Mutating a two-helix minibinder against a hemerythrin domain

The target is a hemerythrin domain-containing protein from an Actinomycetes bacterium, and the starting design is a 72-residue minibinder that lays two helices against it. All structures and binding effects here are computed, not measured.

Target: MPRNVNALVLLSNDHRAVEELFGRLSSPRHVNREETIDRLIQELSVHAEIEEEIVYPAIRRNVEGGRRLANHAEQEHQQVKQMLKQLERMDPDSREADALIDELHQDVQAHVAEEEAPDGLFAQLRESLDDESLQELGSQVSEARLTKTIKNPAPEDGVAPPRRDVGGMTFNI

Starting binder: SEEEKEEFVELVAIVAYILNRMLNIIDDILDILAEYLSPSELSEVKHFFFSIYGNIRNFLINFLISVKERIR

Predicted complex (target, then binder):
């Protein structure tokens, strides 16, 4: 295992985890749909919060044109959050939920592709920070993830928690 | 130290990976067993696996807190 796990690796890992959840929801044989939707909402919400609180401010401070890039990314987050809020209220087995999940998947893929492009936000941030600054950013991302996870303890009885409003903190499992 | 901070970042990544894999394994098990079990039996299996998951998650999170507190 390489020892150079940095903020960008952590965020890319989040992107892969989210894509796996969309893959599960696309399978007609997946029976744990409601819980997987709850995982998707939680993962996207926590990931978006970490980017908004830690990563995008670093982009604004360090990247040429970073304010415009961060503003655009935050607008995409607003669209995603609205879809998550709608999805949270839907019957998880409905055609309406399926359609919204497909739309959400497309929007998330486009957002991820923009961030991970060779000339995207992650590459520009990597070019703008020395190794020490990028490592410190990784420490901040890791601490934020731990803090947000502590606020959301696992259910004691093994039953998935009820759905929650994505306008606040979102919890699953 | 900087070395200890790097190790913490790696441990958080490993814990997140482990917990995500456990949830995926539980989903795979439930998808398979749904062909053979009643909804009531499937619910019992689900409860059992998520109870185990919850205990392991709590242990790993407390471990990470302990590691973070020692870095300073």
């Amino acid at each position: 295992m390489p020892r150079n796990v940095n903020a960008l690796v952590l965020l890319s890992n989040d992107h892969r985890a989210v894509e796996e959840l969309f893959g599960r929801l696309s399978s007609p044989r997946h029976v744990n749909r409601e819980e997987t939707i709850d995982r998707l909402i939680q993962e996207l919400s926590v990931h978006a919060e970490i980017e908004e609180e830690i990563v995008y401010p670093a982009i604004r401070r360090n990247v040429e044109g970073g304010r415009r890039l961060a503003n655009h990314a935050e607008q995409e987050h607003q669209q995603v959050k609205q879809m998550l809020k709608q999805l949270e209220r839907m019957d998880p087995d409905s055609r309406e939920a399926d359609a919204l999940i497909d739309e959400l998947h497309q929007d998330v893929q486009a957002h991820v592709a923009e961030e991970e492009a060779p000339d995207g936000l992650f590459a520009q941030l990597r070019e703008s920070l020395d190794d020490e600054s990028l490592q410190e950013l990784g420490s901040q991302v890791s601490e934020a993830r731990l803090t947000k996870t502590i606020k959301n303890p696992a259910p004691e009885d093994g039953v998935a928690p009820p759905r929650r409003d994505v306008g606040g903190m979102t919890f699953n499992i | 130290s900087e070395e200890e901070k790097e190790e913490f970042v790696e441990l958080v990544a490993i814990v997140a990976y482990i917990l995500n894999r456990m949830l995926n394994i539980i989903d795979d098990i439930l998808d398979i067993l749904a062909e053979y079990l009643s909804p009531s039996e499937l619910s019992e299996v689900k409860h059992f696996f998520f109870s185990i998951y919850g205990n392991i998650r709590n242990f790993l999170i407390n471990f990470l807190i302990s590691v973070k507190e020692r870095i300073r």

Early in the binder's first helix, Phe8, Val9 and Val12 rest on a target patch that includes Val5, Ser139, Ser142 and Leu146. Further along, Asn24, Asp27, Asp28 and Asp31 form polar contacts around the target's Arg24, His30 and Arg39. The second helix runs back toward the target's Leu146 and Ile150. This design is the first baseline, and each candidate is compared with the best so far.

The first candidate, E6R/A16T/N58S, is seemingly a stronger binder when modelled with the target. Binder Arg6 lies against the target's Gln135 as glutamate did, Thr16 just reaches target Arg145, and Ser58 gives up a faint contact with target Ala154. Binder Asn20 also loses its hydrogen bonds. A positive charge at position 6 may suit the nearby target Glu132 and Glu136, but the contacts don't explain the gain. All three mutations enter the baseline.

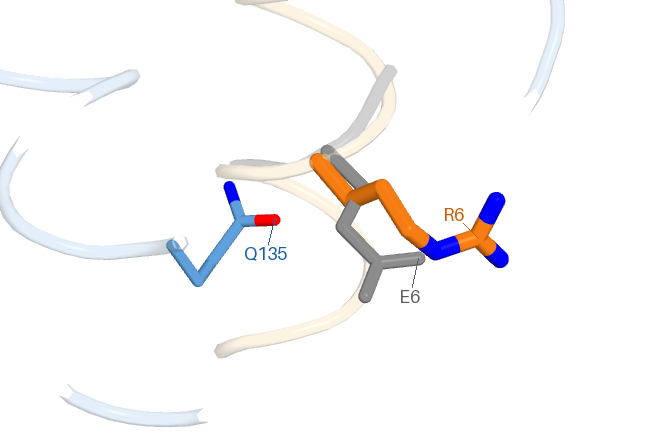
E6R beside target Gln135, with the old side chain gray, the new one orange and the target blue. These views use one predicted model apiece and draw its polar contacts as dashes; the text counts only contacts that most of the models share.

With V12I/I14A/K46S, the predicted association deteriorates sharply. Binder Lys46 has a hydrogen bond to the target's Asn32 and a salt bridge to Glu35, and serine keeps neither. Ala14 only grazes the target's Met1 and Pro2, where isoleucine packs, and Ile12 keeps target Ser142 but loses Arg145. The lysine is a plausible culprit, though it is not changed alone.

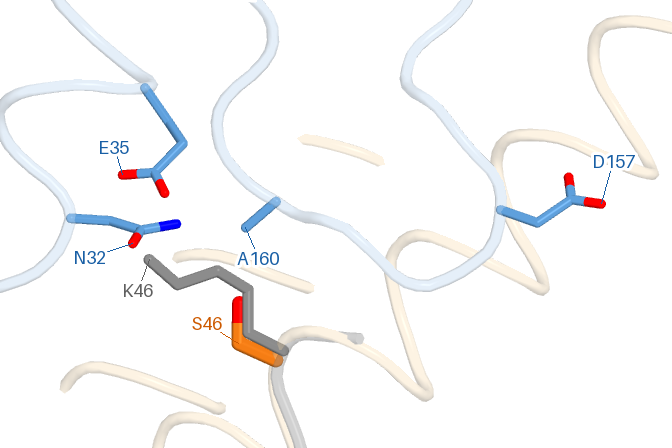
K46S with target Asn32, Glu35, Asp157 and Ala160.

Applied to the baseline, F8L/L30R/L64Y is predicted to disfavor binding heavily, and no reliable complex emerges. In the baseline, binder Phe8 and Leu64 both lean on the target's Leu146, while Leu30 meets Asn32. Shrinking one partner of Leu146 and enlarging the other may spoil their fit, or the new arginine may be responsible.

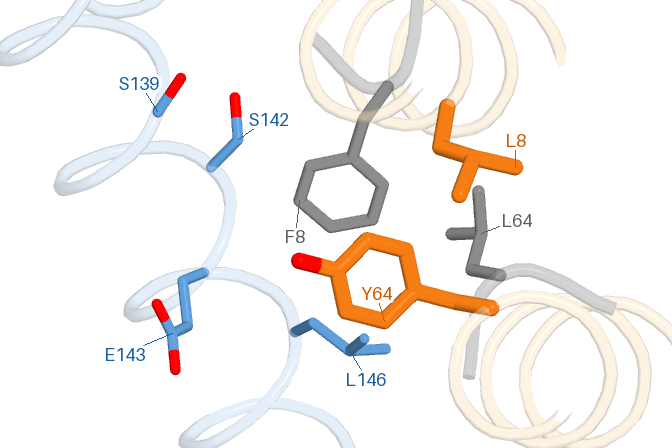
L64Y and F8L laid onto the baseline pose, near target Ser142, Glu143 and Leu146.

Predicted binding with V12N worsens greatly, again with no dependable pose. Binder Val12 sits against the target's Ser142 and Arg145, and this time it is the only change. Asparagine is similar in size but trades a branched, greasy side chain for an amide, which probably fits poorly in this close-packed spot.

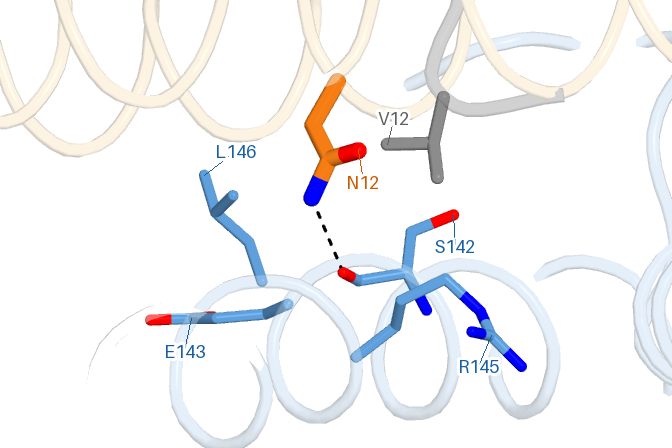
V12N with target Ser142, Glu143, Arg145 and Leu146.

The modelled N20R variant appears to bind more strongly. Binder Asn20 only brushes the target, whereas arginine lies along the target's Ala17 and forms salt bridges with Asp14 and Glu43. Reaching these acids seems to outweigh both the nearby positive charge of target Arg145 and the loss of binder Asp27's salt bridge to target Arg24. N20R joins the baseline.

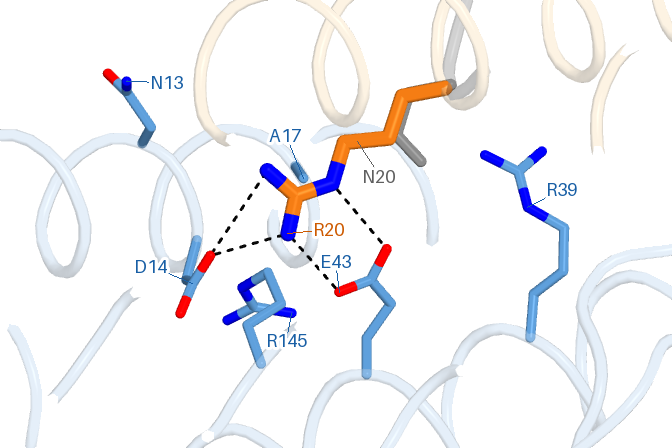
N20R among target Asp14, Ala17, Glu43 and Arg145.

With E2K/V12I/Y17Q, the computed association seems to hold. Binder Lys2 removes a like-charge pairing with the target's Glu132 but hardly contacts it, and Gln17 only skims target Asn13. Ile12 again keeps Ser142 and loses Arg145, so isoleucine can be accommodated here, which points to the other mutations in the earlier V12I/I14A/K46S loss. The baseline stays.

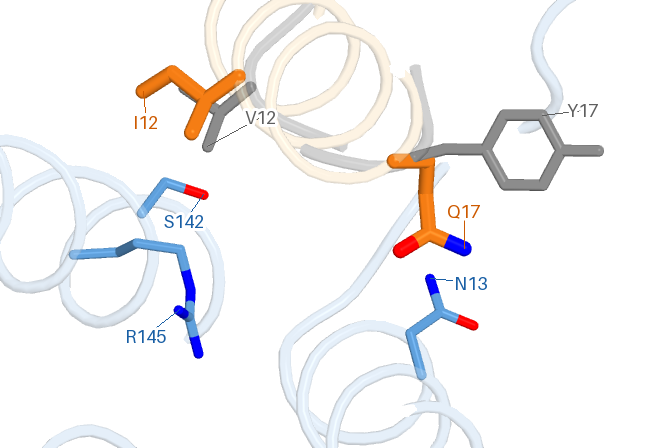
V12I and Y17Q with target Asn13, Ser142 and Arg145.

On this baseline, V9A/V12I/F50W is predicted to be binding-neutral. Binder Phe50 has little hold on the target, while tryptophan spreads over Glu35, Pro155, Pro161 and Phe171. The pose shifts, Ala9 gains a backbone hydrogen bond with target Ser142, and Ile12 reaches Glu143 and Leu146. Meanwhile, binder Phe8 leaves Ser142 and Ile65 leaves Leu146, so gains and losses may cancel.

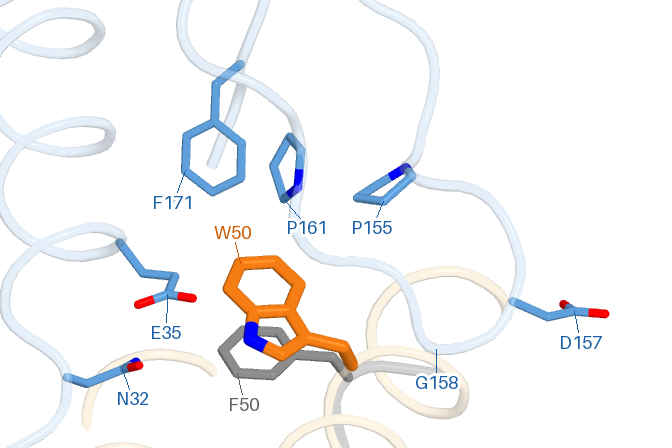
F50W with target Glu35, Pro155, Pro161 and Phe171.

Computed binding with V9A alone holds. Binder Ala9 keeps valine's contacts with the target's Val5 and Ser139 and adds the backbone hydrogen bond with Ser142, while Phe8 and Ile65 give up the same contacts as in the previous candidate. Valine's extra bulk seems dispensable, but removing it earns no place in the baseline.

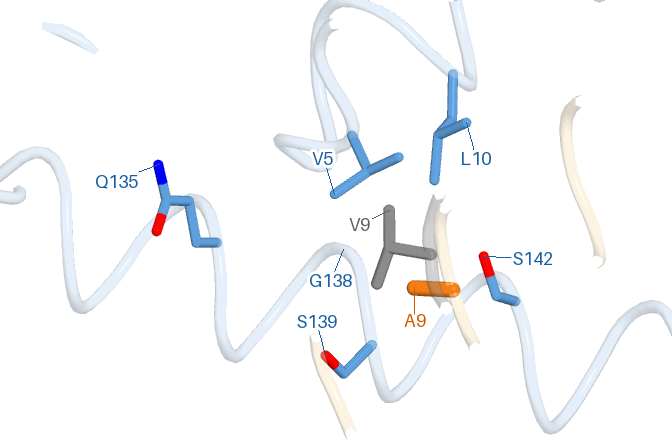
V9A near target Val5, Ser139 and Ser142.

The L30V variant is seemingly no different as a binder in the modelled complex. Valine rests on the target's Asn32 just as leucine does, suggesting that a smaller nonpolar side chain is enough. Nearby, target Arg24 regains its salt bridge with binder Asp27 and loses a backbone hydrogen bond with binder Asn24. Leu30 stays.

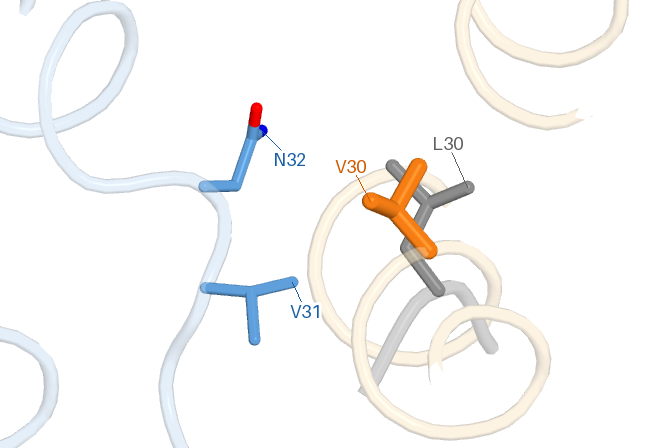
L30V beside target Val31 and Asn32.

With V9A/R20N/N24D, the predicted association falls off steeply. Returning binder position 20 to asparagine removes the salt bridges to the target's Asp14 and Glu43. Asp24 pairs with target Arg24 and Arg39 but also sits close to the negative Glu20, and the pose shifts. Ala9 keeps its packing and is neutral alone, so losing Arg20 is a likely cause, perhaps compounded by Asp24.

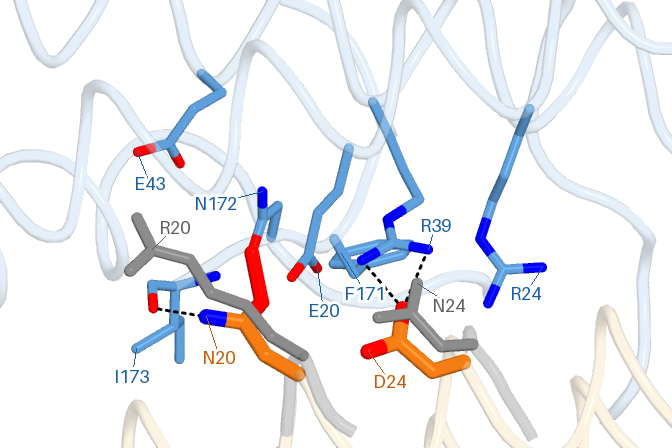
R20N and N24D with target Glu20, Arg24, Arg39 and Glu43.

Adding V12P/D31I/S51W is predicted to disfavor binding strongly, leaving no trustworthy pose. Proline is apt to distort the binder's first helix where Val12 meets the target. Isoleucine cannot make binder Asp31's hydrogen bonds to the target's His30 and the backbone of Val31, and Trp51 adds bulk where serine has no steady contact. Their effects cannot be separated.

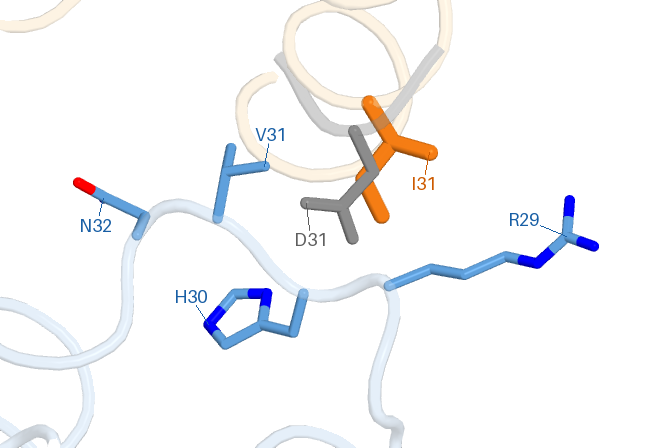
D31I laid onto the baseline pose, beside target His30 and Val31.

Modelled binding with E2D/E10G/F50W is about unchanged. Binder Asp2 keeps a negative charge near the target's Glu132, Gly10 gives up glutamate's contact with Val5, and Trp50 packs on Glu35. The tryptophan might be offsetting a loss at position 10, or neither may matter much. None is carried forward.

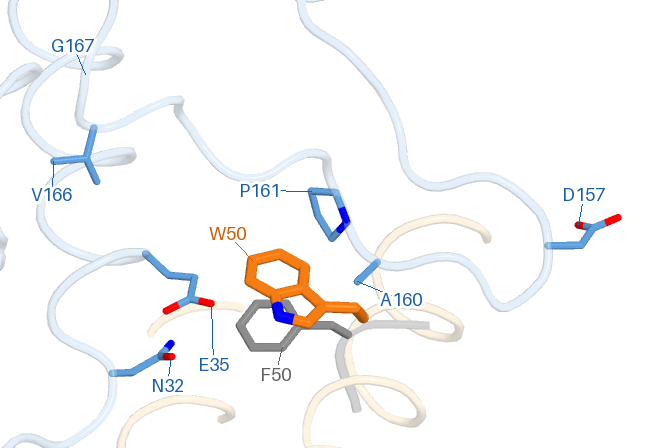
F50W near target Asn32, Glu35 and Pro161.

The R6D/L30Q/R57F variant looks like a far weaker binder in the prediction, which finds no convincing placement. Binder Arg57 hydrogen-bonds to the backbone of the target's Thr149 and Asn152 and lies on Pro153 and Ala154. Phenylalanine cannot supply those bonds. Asp6 also brings a negative charge to an acidic neighborhood and Gln30 replaces a nonpolar contact, so the blame may be shared.

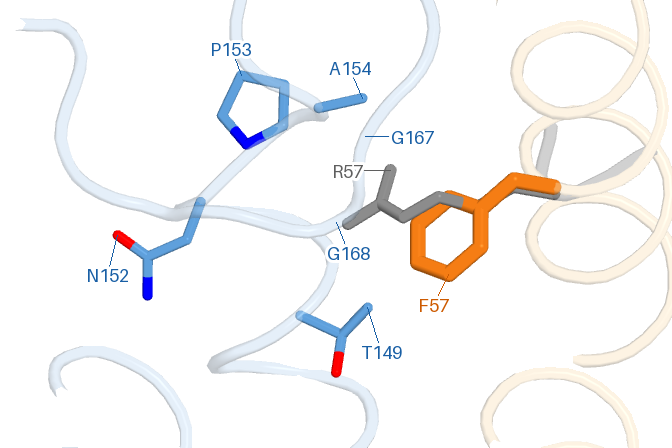
R57F laid onto the baseline pose, with target Thr149, Asn152, Pro153 and Ala154.

With V9N/R20E/I65L, the computed association drops markedly. Binder Asn9 gains hydrogen bonds to the target's Gln135, Ser139 and Ser142, and Leu65 keeps isoleucine's contacts with Leu146 and Ile150. Glu20, however, replaces arginine's salt bridges with a like charge beside target Glu43. That reversal is the likeliest cause, and the new hydrogen bonds do not rescue the candidate.

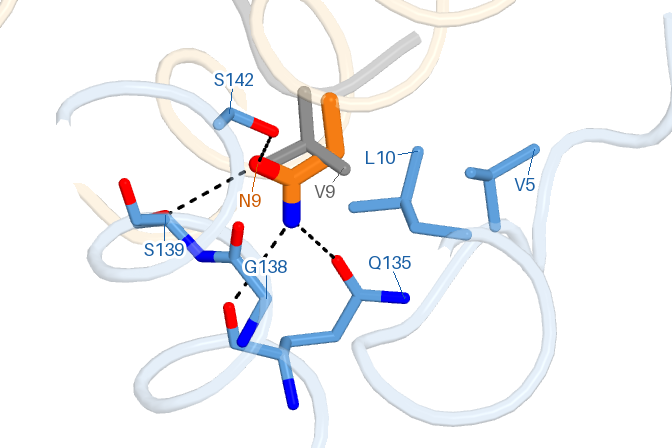
V9N with target Val5, Gln135, Ser139 and Ser142.

Applied to the baseline, R6K/V12T/S58H is expected to leave binding about the same. Binder Lys6 keeps the positive charge and the contact with target Gln135, and His58 makes no steady contact. Thr12 stays on target Ser142 but loses Arg145. Threonine is polar yet shaped like valine, so the contrast with V12N suggests that branching close to the backbone matters here.

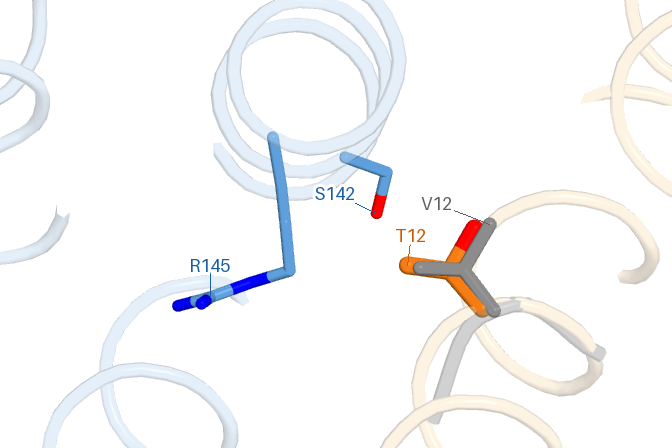
V12T beside target Ser142 and Arg145.

Predicted binding with F50W alone holds. The binder's tryptophan covers the target's Glu35, Pro161 and Phe171, where phenylalanine only grazes Asn32 and Asp157. Its partners beyond Glu35 vary between the candidates that carry it, hinting at a loosely defined site where extra contact brings little.

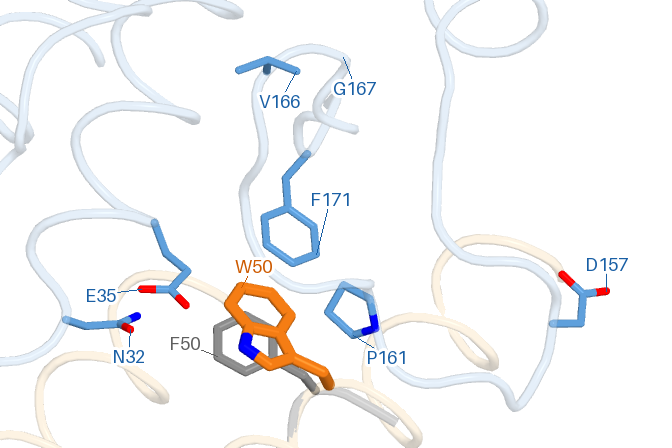
F50W with target Glu35, Pro161 and Phe171.

The best design overall is therefore E6R/A16T/N20R/N58S, with a confidently modelled interface and far better predicted binding than the start.

Final binder: SEEEKREFVELVAIVTYILRRMLNIIDDILDILAEYLSPSELSEVKHFFFSIYGNIRSFLINFLISVKERIR

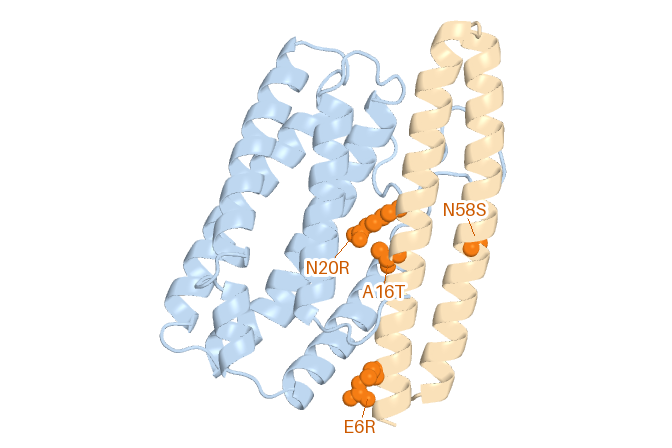
The final complex, with the target pale blue, the binder pale orange and the mutated side chains as orange spheres.

The predictions favor a binder with arginine at position 20, reaching the target's Asp14 and Glu43, and a valine-like side chain at position 12, against Ser142. Isoleucine and threonine are tolerated at 12 in combination with other mutations. Asparagine there, or an acid at 20, is best avoided. Arginine or lysine appears to suit position 6, though neither is tested alone.

The predictions also favor keeping nonpolar Phe8, Leu64 and Ile65 around the target's Leu146, along with the polar anchors: Asn24 near target Arg39, Asp31 at His30, Lys46 at Glu35 and Arg57 on the backbone of Thr149 and Asn152. That evidence is weaker, because these binder residues change only in groups. Positions 9 and 30 accept smaller nonpolar side chains, while a larger ring at 50 adds contact with no predicted gain in binding.